The difficulty with this site is that it asks for two kinds of chemistry at once. One part is a helical surface crowded with arginines, which calls for negative charge and hydrogen bonding. Right beside it runs a strand whose exposed backbone wants hydrogen-bonding partners and whose aliphatic side chains want greasy cover. A binder has to serve both without burying a charge unpaired.

The target is the large ribosomal subunit protein eL18, and the binder is a nanobody. Every effect on binding described here was computed by scoring interfaces from a structure prediction model, and the structures are predictions too. Nothing was measured, so whether any of these designs really binds is unknown.

Target, eL18: MDGRQVASKHRGSQMSNPNSKTNAQLVDVINQLKAQSRETGSAVWRDVAIRLSKSRKNWAQPNLSRVSRHAPDGATILVPGKLLGSGEVSSNHTVAAYSVSNGAREKIEAAGGRIMTYGELMNENPSGKGVVILG
Starting nanobody: EVQLVESGGGTVQPGGSLRLSCEVSGTNIRILIGGWDRQAPGKQRELVATITSSGTTKYADSVKGRFAISRDKDKNTVYLEMNNLKPEDTAVYYCDVLISQPGRNYKIGSWGQGTQVTVSS

Predicted starting complex, target first:
């Protein structure tokens, strides 16, 4: 029995269901963000964690028009929710979001940008300096 | 915590006027970009107007000459004066701001819950 298994261990009785797996993934992401905030002293990751702790219907769903409005050229975008593909981008942004629509991914990458996980962004930019949160 | 409160929506006859307000509150905030979006039933959210901290404005073509965006830096408030309103202006109007806070190394885009504007014909 391992530490990871403790949360899942109940044997013929602890079948996971789709909602249980989804919640566990979200809790893990939130805990990783909180840990990063404590390690670096940076409030940006805690801010994202707090936003993700809210009901999913209240999560951010910015589109690319909103990115172009608020983000300087080349800026890193942090979405505590889902990035949607409506609108256009003309600058190479790095974007980390909980999820990204196929349309948004295609347009970001076509402009030379990148889509990352929160974990990948925390590794590249531990303090979150210069990011724009679209909440 | 940053909070946005929109007000000033309502029902008006075609040709009428309304003034929307968006009051942004929070510890040591600066509005870098103020703006208004709108979403009519069955339509995608669209940009209506923006204003920068230097006062530069931008408008959607559909509202040019009829709407005026402004801000009050002392009150952290963004305004939208809407004149000569038309039925197609009926929508929920959302305040959408980009802010910074001294001492933080990141910026935040934040939007309100919206205020209804109805232009009845």
């Amino acid at each position: 029995m391992d530490g990871r298994q403790v949360a899942s261990k109940h044997r013929g009785s602890q079948m996971s269901n789709p909602n249980s797996k989804t919640n566990a993934q979200l809790v893990d992401v939130i805990n990783q963000l909180k840990a990063q905030s404590r390690e670096t002293g940076s409030a940006v990751w805690r801010d994202v964690a707090i936003r993700l702790s809210k009901s999913r219907k209240n999560w951010a769903q910015p589109n690319l028009s909103r990115v172009s409005r608020h983000a300087p050229d080349g800026a890193t975008i942090l979405v505590p929710g889902k990035l949607l593909g409506s609108g256009e981008v003309s600058s190479n942004h790095t974007v980390a979001a909980y999820s990204v629509s196929n349309g948004a991914r295609e347009k970001i990458e076509a402009a030379g940008g990148r889509i990352m996980t929160y974990g990948e962004l925390m590794n590249e930019n531990p303090s979150g300096k210069g990011v724009v949160i679209l909440g | 915590e940053v909070q946005l409160v929109e007000s000033g929506g309502g029902t008006v006859q075609p040709g009428g006027s309304l003034r929307l307000s968006c009051e942004v509150s929070g510890t040591n905030i600066r509005i870098l970009i103020g703006g208004w979006d709108r979403q009519a039933p069955g339509k995608q959210r669209e940009l209506v107007a923006t204003i920068t901290s230097s006062g530069t404005t931008k408008y959607a073509d559909s509202v040019k000459g009829r709407f005026a965006i402004s801000r009050d830096k002392d009150k952290n408030t963004v305004y939208l004066e809407m004149n000569n309103l038309k039925p197609e202006d009926t929508a929920v109007y959302y305040c959408d701001v980009l802010i910074s806070q001294p001492g933080r190394n990141y910026k935040i885009g934040s939007w309100g819950q919206g205020t209804q504007v109805t232009v009845s014909s």

Binder residues are counted straight along the chain, not by an antibody numbering scheme. In the starting model, the binder's D96 in CDR3 formed salt bridges with the target's R66 and R69, and D37 in the framework also paired with R69. Further along CDR3, K107 and G109 made backbone hydrogen bonds to the target strand at V131, I133 and G135, while Y106 packed against A43, V44, V131 and I133. L98 and I33 both rested on the target's H70.

Trial 1 was L98Y, a single mutation in CDR3. It was strongly disfavored by the calculation, and the starting design remained the current lead. L98 had packed on the target's H70. With tyrosine there, the model no longer gave a pose worth trusting, so no new contacts can be read. Tyrosine is bulkier than leucine and carries a polar hydroxyl, which may suit this spot poorly.

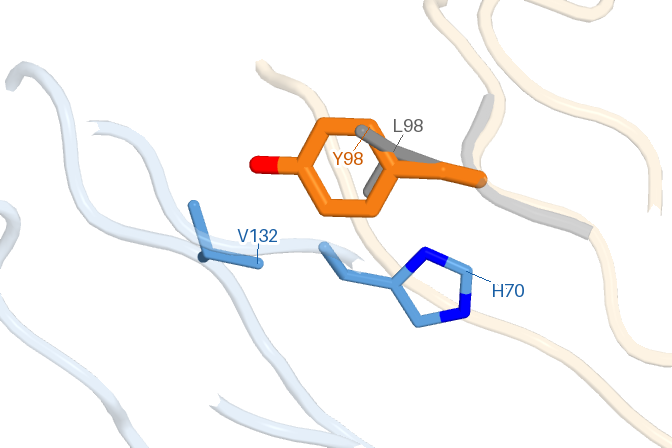
Close-up of L98Y near the target's H70 and V132, with the old side chain gray, the new one orange and the target's residues blue. Throughout, dashed lines are the polar contacts of just the one model drawn; the description keeps to bonds found in a majority of the models.

Trial 2 combined L98S and N105R. The modelled interface deteriorated badly, so the lead stayed put. N105 had hydrogen-bonded to the backbone of S127, packed on K129 and shared a backbone-to-backbone hydrogen bond with G130. Neither new residue could be placed reliably. Arginine beside the target's K129 probably adds repulsion, but the pair of mutations doesn't show which one did the harm.

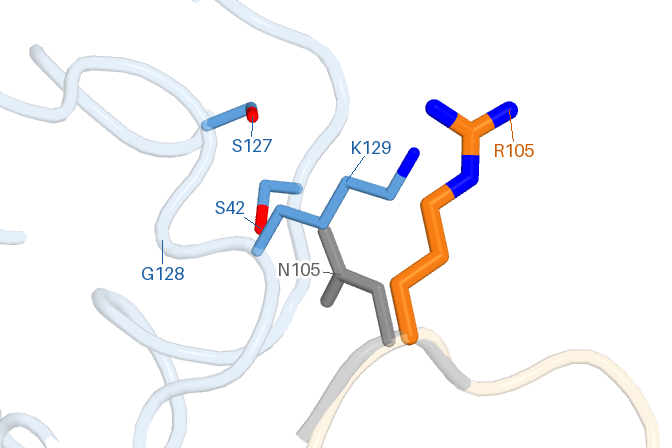
Close-up of N105R with the target's S42, S127, G128 and K129.

Trial 3 changed three CDR3 residues together: D96Y, K107V and G109Q. The result was far inferior by the score, and the lead was kept. D96 had supplied salt bridges to R66 and R69 as well as a hydrogen bond to H70. Tyrosine has no negative charge to offer those arginines, a likely part of the loss. All three positions lost a dependable pose, however, so the blame can't be divided.

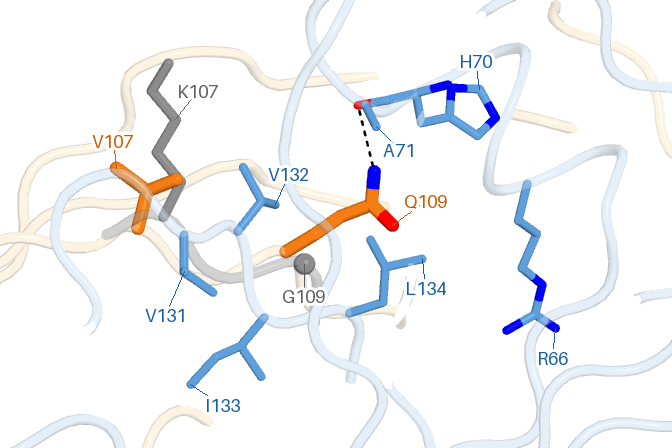
Close-up of G109Q and K107V with the target's R66, H70, A71, V131, V132, I133 and L134.

Trial 4 tested G109D alone. It brought a large predicted loss and was not carried forward. G109 had met the target strand through backbone hydrogen bonds to I133 and G135. An acid might look attractive with R66 nearby, yet the model found no reliable arrangement for it. The likeliest reason is size, since glycine has no side chain and aspartate must fit one in.

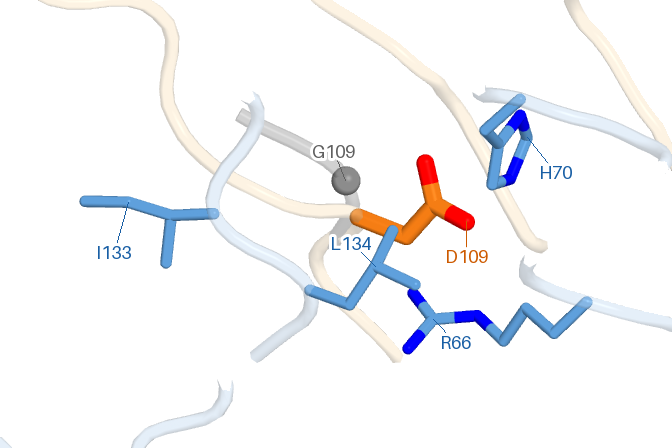
Close-up of G109D with the target's R66, H70, I133 and L134.

Trial 5 was S110W, at the end of CDR3. The calculation disfavored it, plainly though not drastically, and the lead was unchanged. S110 had made only marginal contact with the target's R66, whereas W110 packed on R51. More contact did not mean a better score. Tryptophan's large, mostly nonpolar ring can't pair with arginine's charge as an acid would, which may be why.

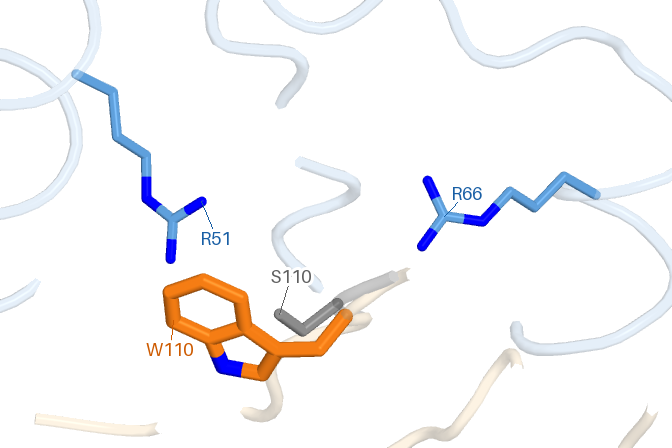
Close-up of S110W with the target's R51 and R66.

Trial 6 paired I33Y in CDR1 with N105S in CDR3. This was much inferior by the score, and the lead held. I33 had packed on H70, and N105 had its contacts around S127, K129 and G130. Both replacements came back without a trustworthy position. Serine is shorter than asparagine and may not reach as far, but the two mutations were never separated.

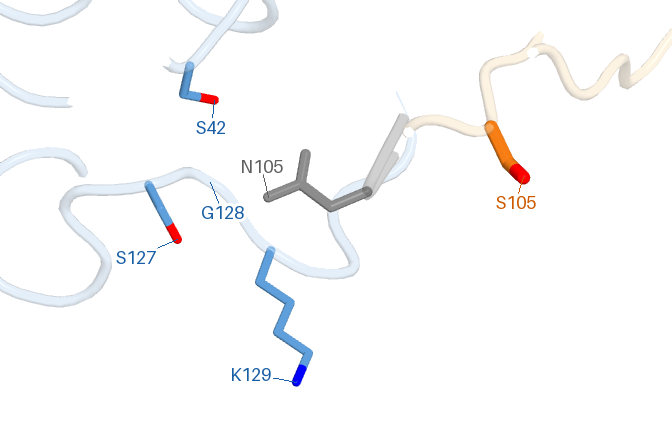
Close-up of N105S with the target's S42, S127, G128 and K129.

Trial 7 brought in N105P, Y106F and I108R. A steep predicted loss followed, and nothing was carried forward. Y106 had packed on four target residues and hydrogen-bonded to D47, while I108 had only slight contact with D47, R51 and I133. Phenylalanine lacks the hydroxyl needed to keep that hydrogen bond, a plausible contributor. With all three residues poorly placed in the model, their shares remain unknown.

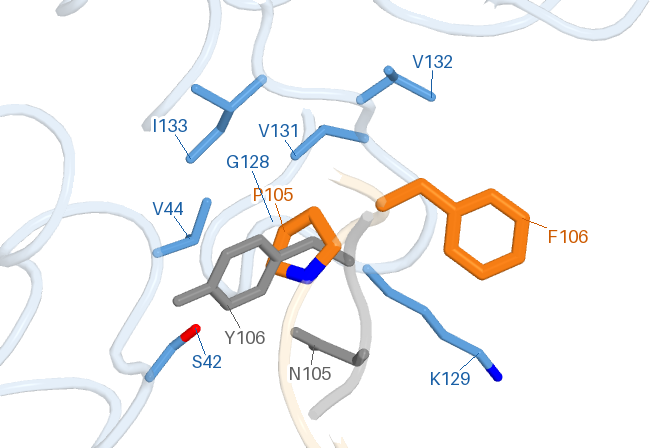
Close-up of Y106F and N105P with the target's S42, V44, G128, K129, V131, V132 and I133.

Trial 8 joined I33Y, V97T and G109Y. Again the modelled interface was much worse, leaving the starting design in place. V97 had done little more than graze H70, so it had few contacts to lose. G109 had more at stake in its backbone hydrogen bonds to I133 and G135, and a tyrosine side chain there is probably too large. That remains a guess, because no confident pose emerged for any of the three.

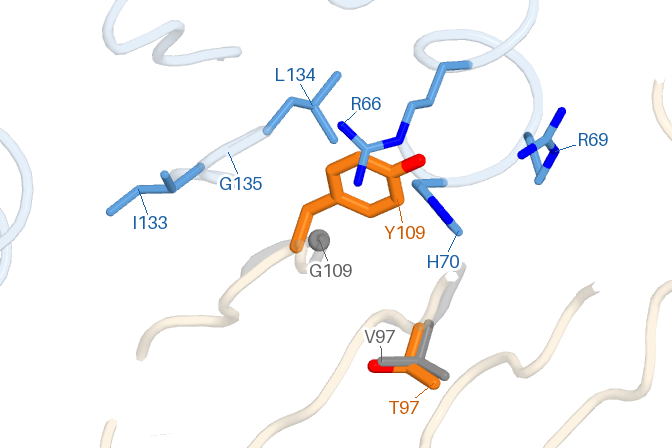
Close-up of G109Y and V97T with the target's R66, R69, H70, I133, L134 and G135.

Trial 9 was S110Q on its own. It was favored by the calculation and became the current lead. Where S110 had scarcely met R66, Q110 formed a hydrogen bond to R51. Glutamine is longer than serine and has a polar amide, which likely suits an arginine better than either a short hydroxyl or a tryptophan ring.

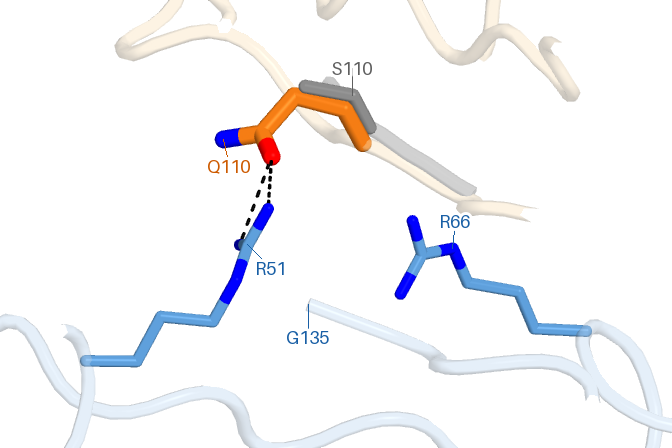
Close-up of S110Q with the target's R51, R66 and G135.

Trial 10 added T50L in CDR2 and G109L to that lead. It proved far inferior by the score, and the S110Q design stayed in front. L50 kept only a faint contact with R69, on which T50 had packed. L109 preserved the backbone hydrogen bonds to I133 and G135 and gained packing on H70 and L134, but the backbone hydrogen bond to R66 was gone and L98 no longer packed on H70. Leucine's bulk at 109 may have displaced its neighbor, though T50L could have contributed.

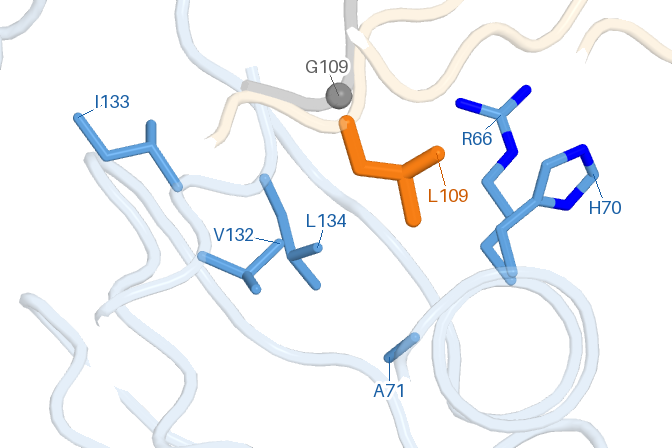
Close-up of G109L with the target's R66, H70, A71, V132, I133 and L134.

Trial 11 combined L98W and R104E. The calculation disfavored it heavily, and the lead did not change. W98 kept the packing on H70 and added V132 and L134, while position 104 touched A43 only lightly before and after. These contacts do not explain so large a loss, and the two mutations can't be told apart.

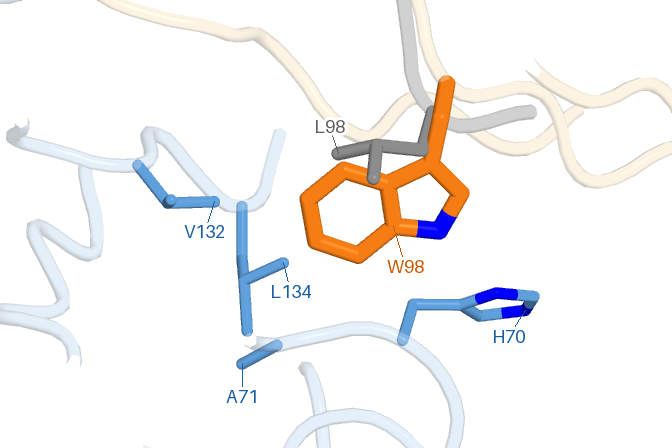
Close-up of L98W with the target's H70, A71, V132 and L134.

Trial 12 paired I33G with G109A. The modelled interface improved, and this became the current lead. G33 gave up the packing on H70 and had no steady target contact of its own. A109 kept its backbone hydrogen bonds to R66, I133 and G135 and added packing on H70 and L134. Elsewhere, W36 and A49 gained backbone hydrogen bonds to R69, and T50 gained a hydrogen bond to the same residue. Removing the isoleucine side chain may have let the binder settle closer to R69, but the pair was not tested separately.

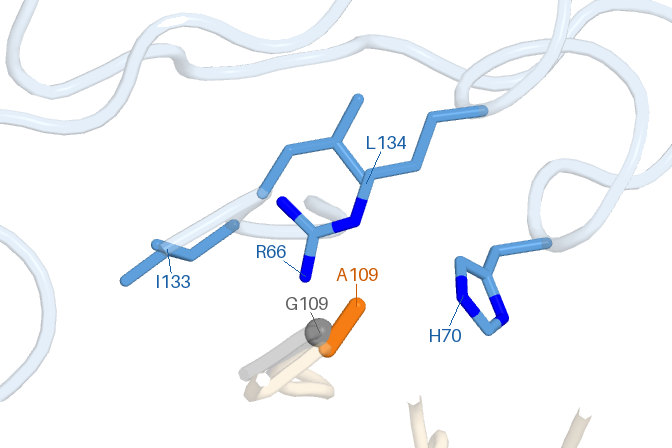
Close-up of G109A with the target's R66, H70, I133 and L134.

Trial 13 tried G33R, Q101R and Q110S together. This gave a plain predicted loss, so the lead was retained. R33 hydrogen-bonded to the backbone of R69, but W36 and A49 lost their backbone hydrogen bonds to that residue and L47 lost its packing there. R101 found no steady contact, and S110 gave up the hydrogen bond to R51. Extra positive charge near an arginine-rich surface is a reasonable suspect, though not an isolated one.

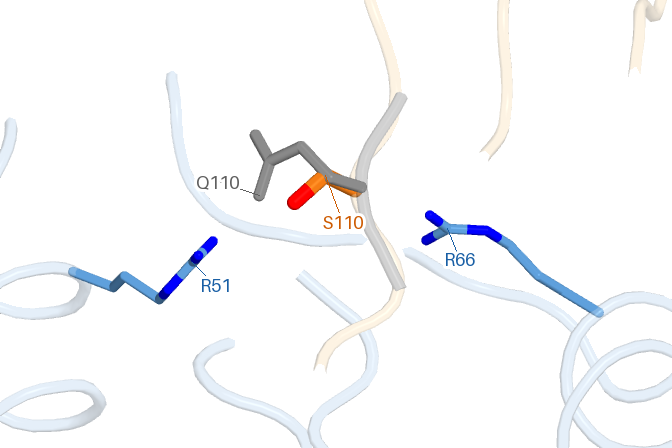
Close-up of Q110S with the target's R51 and R66.

Trial 14 combined Y106S, K107E and A109G. It was superior by the score and became the current lead. The binder shifted in the model. S106 gave up tyrosine's packing and its hydrogen bond to D47 but made a backbone-to-backbone hydrogen bond with I133. E107 formed a salt bridge with R51, an opposite-charge pairing lysine could not offer and a likely help. G109 now touched G135 only slightly. D37 gained a salt bridge with R66, and R104 gained one with D47 while sitting near the like-charged R51. The gain belongs to the set, not to any one member.

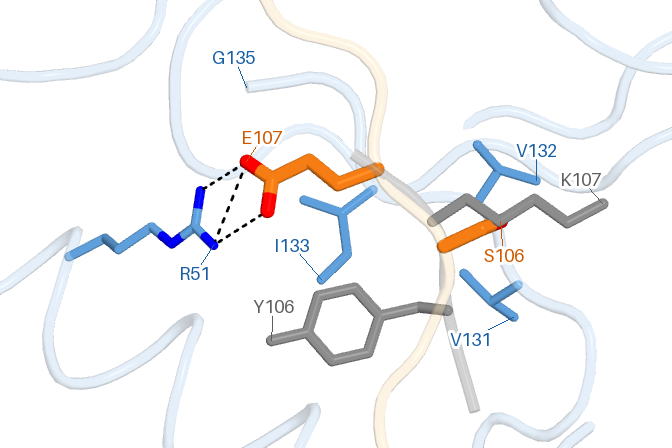
Close-up of Y106S and K107E with the target's R51, V131, V132, I133 and G135.

Trial 15 was I108N alone. It was strongly disfavored, and the lead remained. In the shifted pose, I108 packed on H70, A71, V132 and L134. N108 kept the backbone hydrogen bonds to I133 and G135 and added hydrogen bonds to R66 and H70, but lost the packing on A71 and V132. The D37 and D96 salt bridges with R66 also disappeared. A polar side chain probably covers this greasy patch less well.

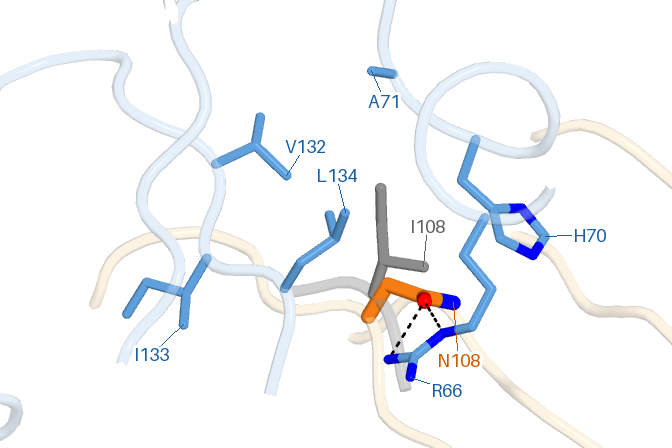
Close-up of I108N with the target's R66, H70, A71, V132, I133 and L134.

Trial 16 was L98V, also alone. It caused a large predicted loss, so the lead stood. V98 still packed on H70, yet D37 and D96 again lost their salt bridges with R66. Valine is smaller than leucine and may fill the space less completely, though the direct contact alone doesn't account for the size of the drop.

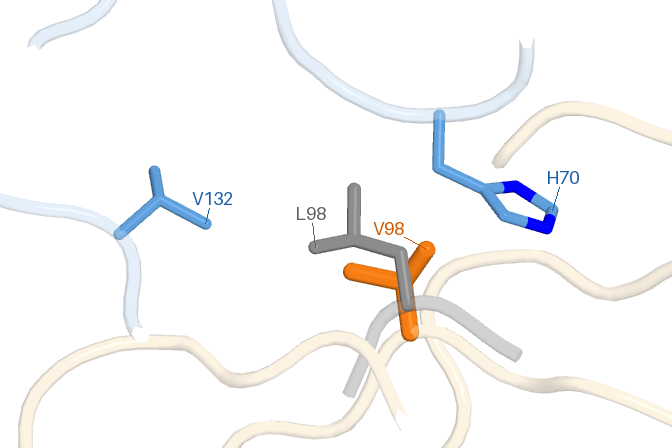
Close-up of L98V with the target's H70 and V132.

The overall best was therefore the design from trial 14, predicted to be far better than the start. It carries I33G, Y106S, K107E and S110Q, with position 109 back to glycine.

Final nanobody: EVQLVESGGGTVQPGGSLRLSCEVSGTNIRILGGGWDRQAPGKQRELVATITSSGTTKYADSVKGRFAISRDKDKNTVYLEMNNLKPEDTAVYYCDVLISQPGRNSEIGQWGQGTQVTVSS

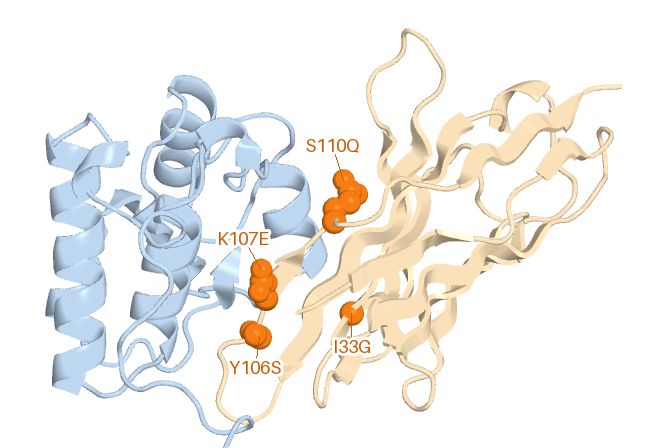
The whole final complex, with the target pale blue, the binder pale orange and the side chains that differ from the start as orange spheres.

For this target, the predictions favor acids facing the arginines. D37 and D96 pair with R66 and R69, and E107 pairs with R51. D37 was never varied, and D96Y failed only in company, so their value is inferred mainly from contacts. Position 98 favors leucine: tyrosine and valine failed alone, serine and tryptophan in combinations. Position 108 favors a greasy side chain over H70, A71, V132 and L134, since asparagine failed alone and arginine failed within a set.

Position 109 favors something very small. Glycine and alanine both appeared in leads, while aspartate failed alone and glutamine, tyrosine and leucine failed in company. Glycine looks suitable at 33, though only combinations tested it. At 110, glutamine beat serine directly, but its contact with R51 is absent from the final predicted interface, so its role there is less certain. N105 is best left alone, as arginine, serine and proline all appeared in losing sets.

What to avoid is bulk at 109, polarity at 108 and, more tentatively, added positive charge near the target's arginines. New contacts are not enough by themselves, because several losing mutations gained some.